Shaping a minibinder for a Brevibacterium head-tail joining protein

An arginine sits on a strand of the head-tail joining protein from Brevibacterium, offering a partner both a positively charged tip and a long stem to lean against. It belongs to a site that also includes several tyrosines, histidines and nonpolar residues. Our starting design, a 74-residue minibinder, meets this surface mainly through its first and third helices.

The target sequence is: MIGIHYTQTIQLVIATLVDVRGVPTPDWNNPTLIPVKSHVYYESTGLDDQGTSPGLVFTRQLTALMEPIEYDPRYTRIRWQGYDYTIDAPEVRFRYGKPIFQAVQLLGRAN

The starting binder is: GKIPVTDEQLNYIFSKIRLALLEEYTKEDSSVDFKKIKRRFDKARKLFRGFDNPNVDDVLKQLSHLEEYIMADQ

Here is the predicted structure of the unmutated complex.
């Protein structure tokens, strides 16, 4: 029973689809929350903003490495440390047709 | 001596190394170089043993779990 070991948990925040004049419309006020094992980290540029003292400089951009569960990124946000983030389409990585992990950029706070 | 690192620095370094190892393992051909991957795991453990942070032992355990997972496919 060997798998990728994750030490953090995020929640997928999945909008409820409500019918508005015959159109399925996302409702973010009553979402479904799904916990997913993950590693969330801040990205680094490798240089400070002065450019004369090279070093490890963390940005506010977050990346989540997580279990490769499926979801629709149009109707899903990621909750991490009390904030909901909009996301881009995930990059899922495979081996022999089996999904192994996904990487997801957390674009900006929705709240 | 050991190099002090914060939890945030440790998490970033581990996450990037894990991503790199997983990206090598998830290349789309059967030519995955498991000998190269093994060397990279050995180098990673040596790197983390040089850090002063209370979570280093947990990182080393996670690296060994990941290595075991990947090498089972060899």

All structures and binding outcomes here are computed, and none has been measured. Each design is compared with the baseline, the best binder up to that point.

Following Ser15Leu in the binder's first helix, the complex shows impaired predicted binding. The small serine rests against target Tyr41, whereas the leucine variant cannot be placed on the target with confidence. Leucine may need more room than this spot offers, so serine stays.

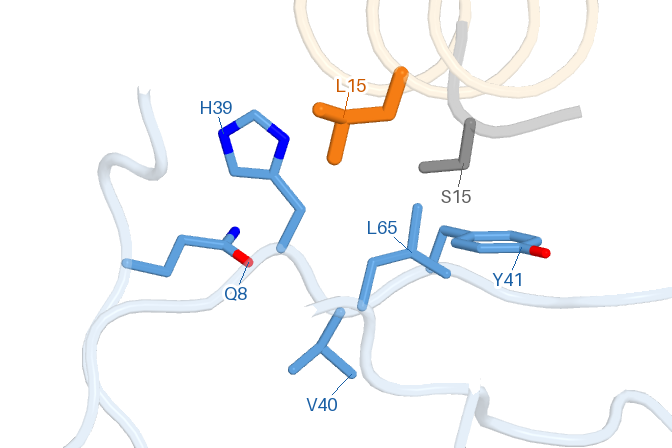
Ser15Leu near target His39, Val40 and Tyr41, with the old side chain in gray, the new one in orange and target residues in blue. In every panel, a dashed line is a polar contact in that particular model; the discussion ignores those that don't recur across predictions.

If Asp73Trp is engineered into the third helix, the target is expected to find the binder a far looser partner. The aspartate forms a salt bridge with that arginine, target Arg95. Tryptophan replaces the complementary charge with a bulky neutral ring, and no reliable pose emerges. Either the lost charge or the added bulk could be responsible.

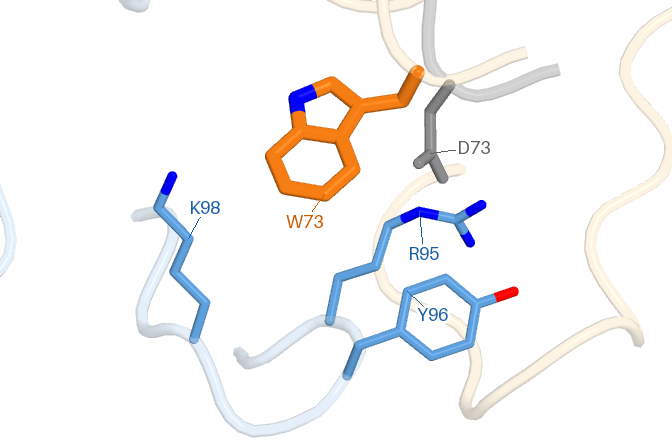
Asp73Trp beside target Arg95, Tyr96 and Lys98.

With Ser30Asp, in the loop after the first helix, interaction with the target is predicted to be favoured. Serine makes no lasting contact here. The aspartate lies against target Tyr96 and hydrogen-bonds to that residue's backbone, while its own backbone bonds to target Arg95. These links plausibly anchor the loop. Elsewhere, binder Glu8 gains contact with target Phe58. This design becomes the baseline.

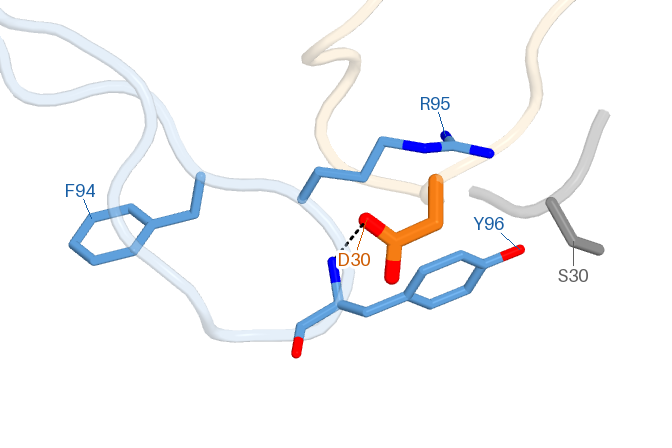
Ser30Asp near target Phe94, Arg95 and Tyr96, with the old binder laid onto the new pose.

The Tyr12Leu variant should bind less tightly than the baseline, according to the prediction. From the first helix, the tyrosine spreads across target Tyr41, Glu43, Ser44, Leu56 and Phe58. Leucine only grazes target Tyr41, Tyr42 and Glu43, and binder Glu8, Gln9 and Lys16 lose packing too. A broad, flat ring seems to cover this patch better than a short, branched chain.

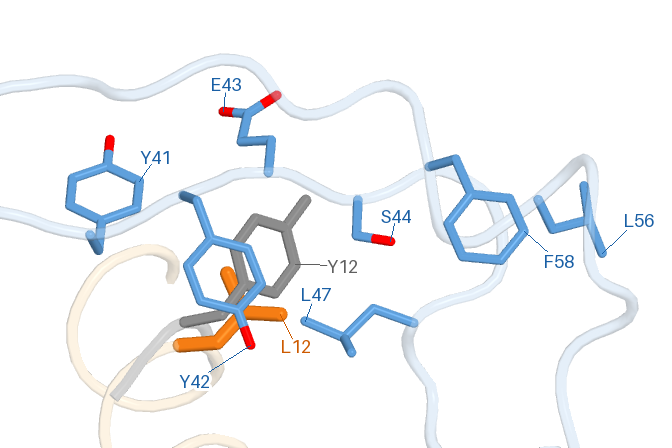
Tyr12Leu among target Tyr41, Tyr42, Glu43, Ser44, Leu56 and Phe58.

After Glu23Pro, the modelled complex shows severely impaired binding. The glutamate, late in the first helix, touches target Arg93 and hydrogen-bonds to it through the binder backbone, though it also lies near the like charge of target Glu91. The proline variant has no dependable pose. Proline removes that possible repulsion, but it lacks an amide hydrogen and probably distorts the helix.

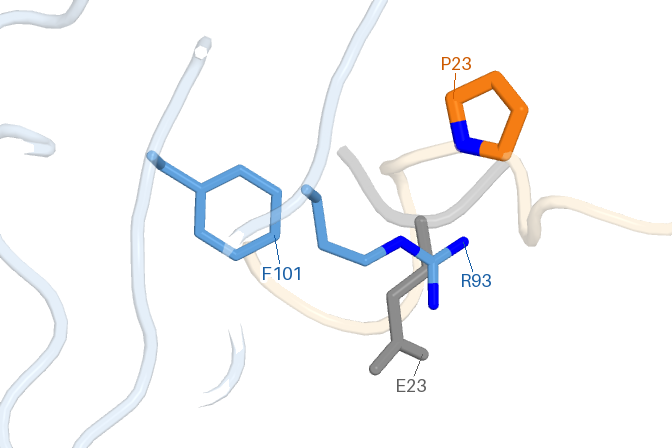
Glu23Pro near target Arg93 and Phe101, with the variant laid onto the earlier design's pose.

With Val32Lys built into the loop, the binder is predicted to be a much looser partner. Valine sits against target Arg95, and the lysine variant's placement is uncertain. A likely explanation is that lysine brings a positive charge up to the positive arginine, where valine supplies a compact, neutral surface.

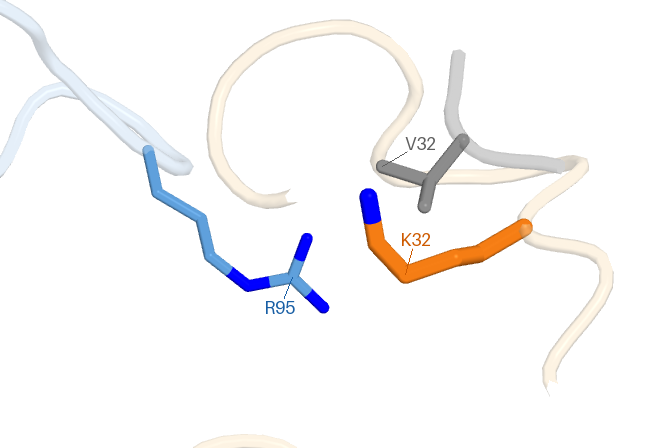
Val32Lys beside target Arg95.

Under Ser15Thr, the computed interaction is strongly disfavoured. Threonine keeps serine's contact with target Tyr41, but binder Asn11 loses its hydrogen bond to the backbone of target Val40, and binder Glu8 and Gln9 leave target Phe58. Threonine branches right beside the backbone, and its extra methyl group may be enough to disturb how the helix sits.

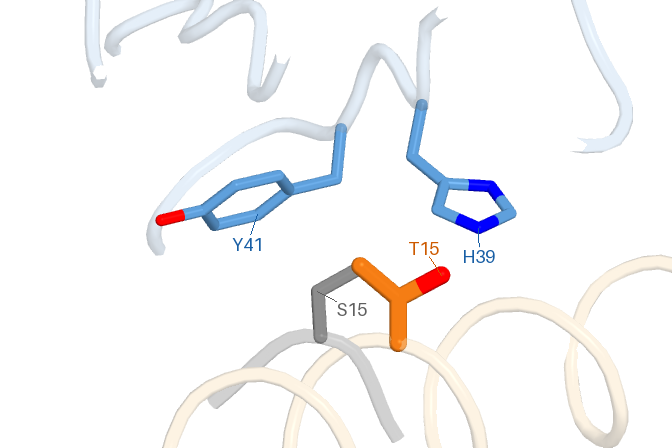
Ser15Thr next to target His39 and Tyr41.

The design combining Glu23Asp, Phe34His and Asp73Tyr is expected to bind far less tightly than the baseline. Beforehand, binder Glu23 contacts target Arg93, Phe34 on the second helix just brushes target Arg95, and binder Asp73 pairs with that same arginine. The variant yields no trustworthy pose. Losing the salt bridge would fit the Asp73Trp result, but the three effects cannot be separated.

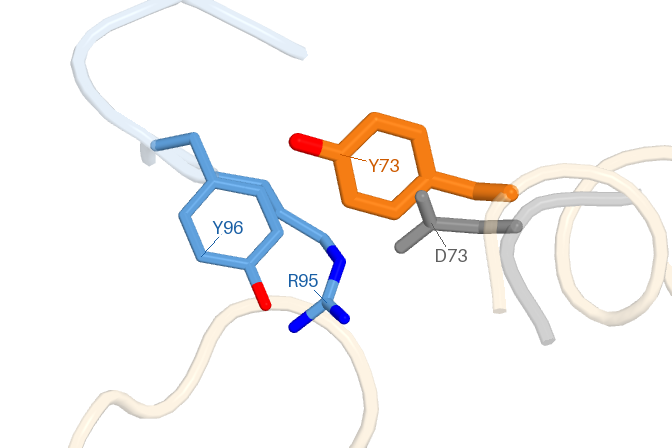
Asp73Tyr near target Arg95 and Tyr96, with the variant superimposed on the earlier design's pose.

Following Tyr25Gln, near the end of the first helix, predicted binding is greatly impaired. The tyrosine lies against target Arg95, while the glutamine variant finds no convincing position on the target. Aromatic rings often make good platforms for arginine, and a flexible, polar glutamine probably offers too little of that surface.

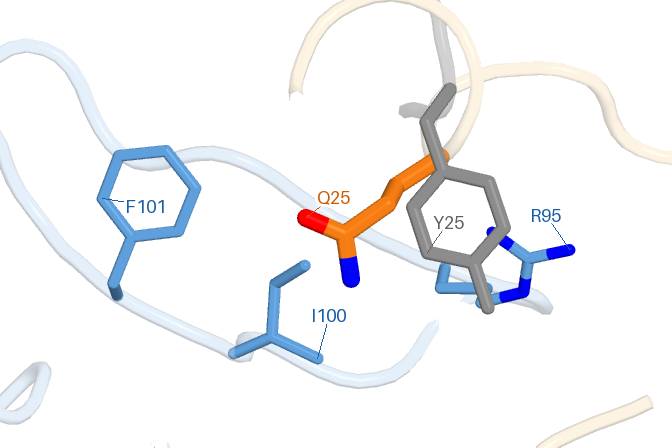
Tyr25Gln with target Arg95, Ile100 and Phe101.

If Phe14Leu is introduced into the first helix, the target is predicted to find the binder a far tighter partner. Neither side chain holds a steady target contact in this comparison, so local contacts do not explain the gain. Farther away, binder Tyr25 now meets target Ile100, and binder Gln62 and His65 meet target Thr7 and His5, respectively. The helices may settle differently. Leu14 joins Asp30 in the baseline.

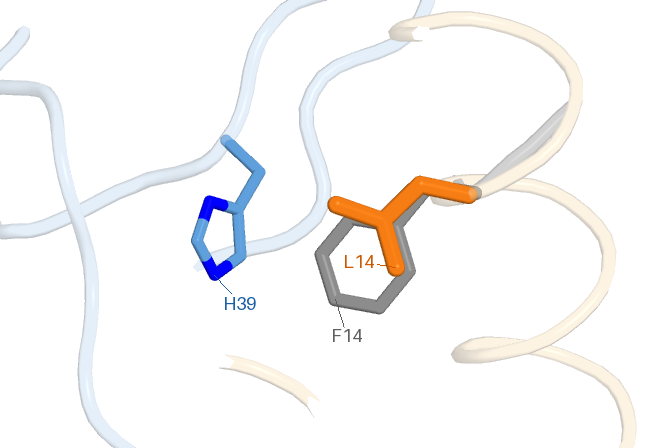
Phe14Leu near target His39.

With Asn11Arg, the modelled interaction is heavily disfavoured. The short asparagine reaches from the first helix to hydrogen-bond with the backbone of target Val40. Arginine loses that bond and only skims target Gln8, while binder Tyr12 parts from target Tyr41 and Leu56. New contacts at binder Tyr25 and Thr26 apparently cannot make up for a well-placed amide.

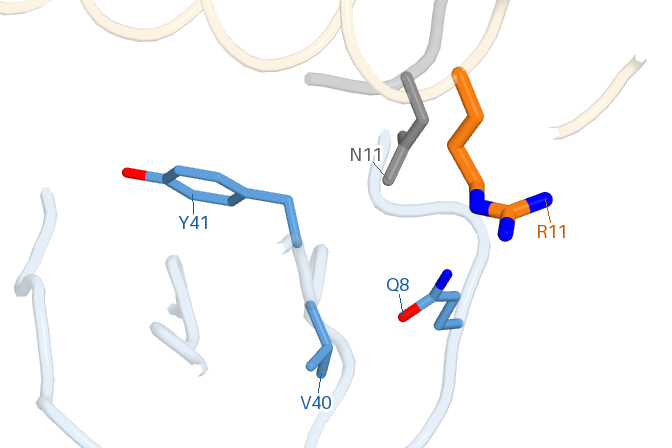
Asn11Arg beside target Gln8, Val40 and Tyr41.

The Lys16Arg variant is predicted to bind much less tightly than the baseline. The lysine, midway along the first helix, forms a salt bridge with target Glu43. Arginine carries the same charge but settles against target Tyr41 without making the bridge. Although binder Glu8 gains contact with target Tyr42, the result suggests that the shape and reach of this charged group matter.

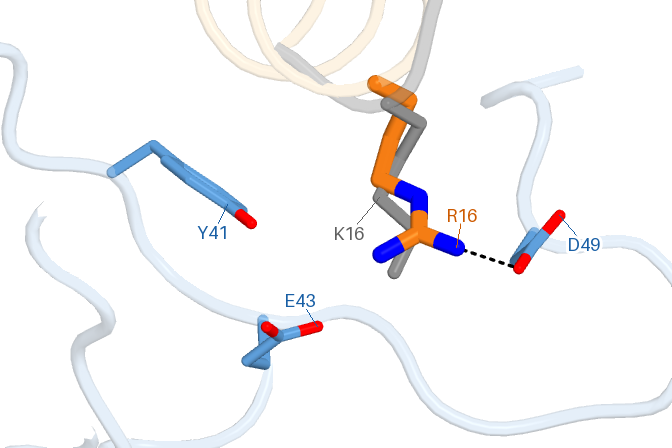
Lys16Arg with target Tyr41, Glu43 and Asp49.

After Tyr12Arg, the complex shows sharply impaired computed binding. The tyrosine's wide footprint, including target Tyr41, Glu43 and Phe58, gives way to contact with target Tyr42 alone. Binder Gln9 also loses target Phe58. Taken with Tyr12Leu, this suggests that neither length nor nonpolar character substitutes for the ring.

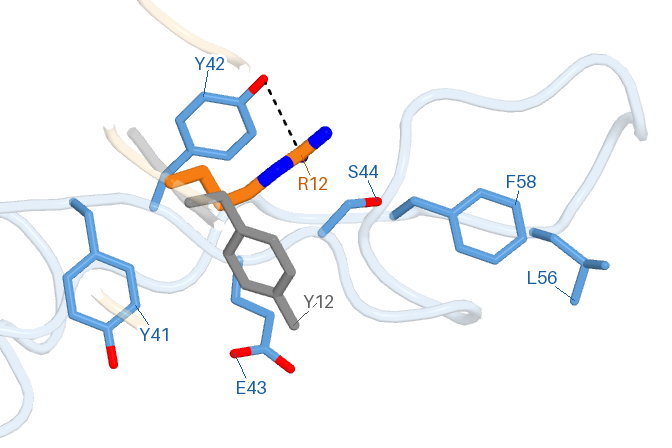
Tyr12Arg among target Tyr41, Tyr42, Glu43, Ser44, Leu56 and Phe58.

Engineering in Ser15Phe is expected to make the binder a far looser partner. Where serine touches only target Tyr41, phenylalanine also reaches target His39, Val40, Glu43, Thr63 and Leu65. But the pose shifts, binder Asn11 loses its bond to target Val40, and binder Gln9 and Tyr12 lose some packing. The ring seems to win its contacts by displacing the helix around it.

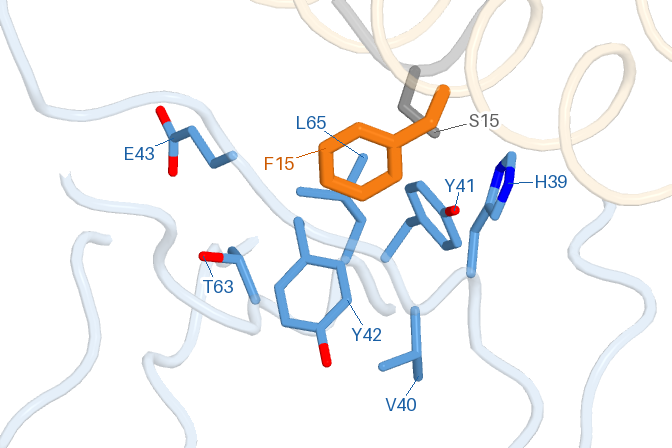
Ser15Phe amid target His39, Val40, Tyr41, Glu43, Thr63 and Leu65.

Under Ser15Gly, Arg18Met and Glu28Asp together, interaction with the target is predicted to be favoured. Glycine trades serine's contact with target Tyr41 for a backbone hydrogen bond to target His39. One helical turn along, methionine gives up arginine's hydrogen bond to that histidine but still lies against it, and also reaches target Tyr6. In the loop, Asp28 lightly touches target Arg95, where glutamate has no steady contact.

Binder Glu8 also gains a salt bridge with target Arg60, and binder Asn11 a hydrogen bond to target Gln8, while contacts with target Leu56 and Phe58 fall away. Glycine may let the helix sit closer, but no design isolates any of these mutations. All three enter the baseline.

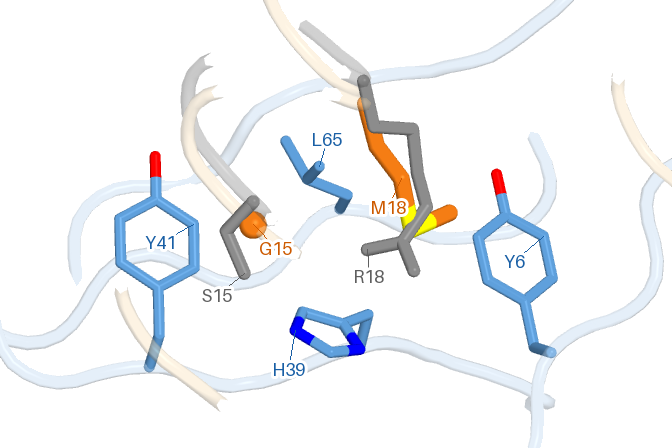
Arg18Met and Ser15Gly with target Tyr6, His39, Tyr41 and Leu65.

The Leu14Tyr variant is expected to bind about as well as the baseline. In this setting, both side chains rest on target His39. Binder Met18 gains contact with target Leu65, but binder Gly15 and Gln62 lose hydrogen bonds, so the changes may cancel. Since a ring is tolerated here, the earlier Phe14Leu gain is hard to attribute simply to smaller size. Leucine stays.

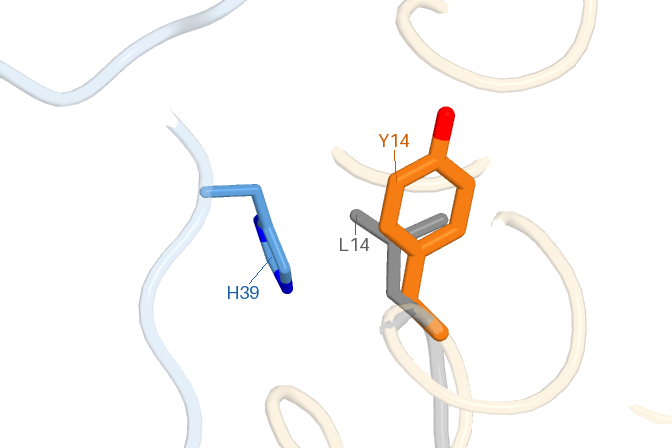
Leu14Tyr beside target His39.

Following Tyr12Phe, predicted binding is essentially unchanged. Phenylalanine preserves the contacts with target Tyr41 and Glu43 and adds target Ser44. Set beside the leucine and arginine variants, this points to the aromatic ring as the useful part, with the hydroxyl dispensable. The baseline keeps tyrosine.

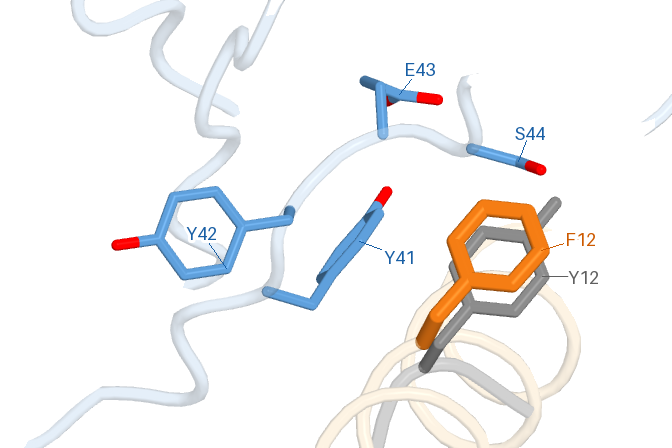
Tyr12Phe with target Tyr41, Tyr42, Glu43 and Ser44.

If His65Tyr is placed in the third helix, the target is predicted to find the binder much the same partner. Both rings lie against target His5, and tyrosine also reaches target Met1, while binder Glu23 loses its packing with target Arg93. Extra contact at the very end of the target chain may be worth little. Histidine is retained.

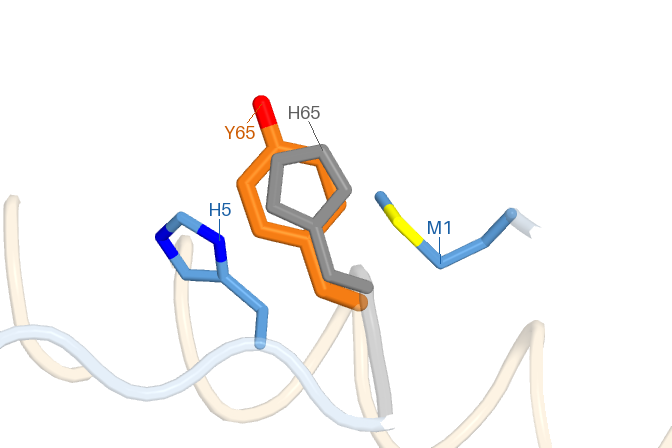
His65Tyr next to target Met1 and His5.

The best design overall carries Phe14Leu, Ser15Gly, Arg18Met, Glu28Asp and Ser30Asp. It ranks far above the start in predicted binding, and its interface is modelled with confidence.

Its sequence is: GKIPVTDEQLNYILGKIMLALLEEYTKDDDSVDFKKIKRRFDKARKLFRGFDNPNVDDVLKQLSHLEEYIMADQ

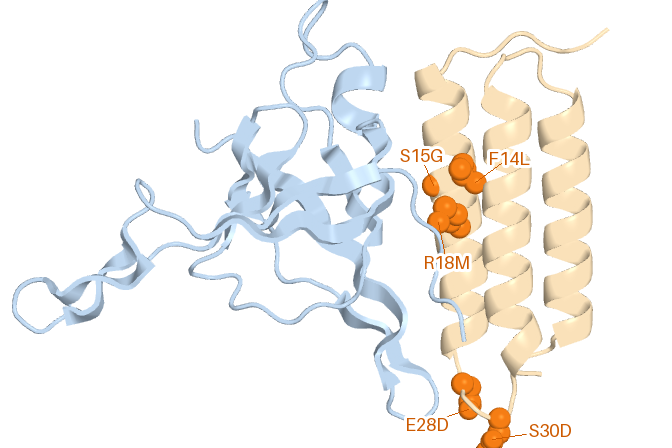
The whole final complex, with the target in pale blue, the binder in pale orange and side chains that differ from the start as orange spheres.

For this target, the predictions favour a first helix fitted closely along the strand from target His39 to Glu43. On the binder, that means asparagine at 11 to bond with the target backbone, an aromatic ring at 12, and lysine at 16 to pair with target Glu43. Position 15 does best when tiny, either serine or glycine, the latter tested only alongside Met18 and Asp28. Leucine serves well at 14, with tyrosine comparable in the best design. Binder Leu19, Leu22, Thr26 and Tyr69 also cover nonpolar target surface, though no mutation tests them.

Around target Arg95 and Tyr96, the predictions favour a binder with tyrosine at 25, aspartates at 30 and 73, and valine over lysine at 32. They argue against anything larger than serine at 15, proline at 23, arginine at 11, 12 or 16, and a bulky neutral ring in place of the charge at 73.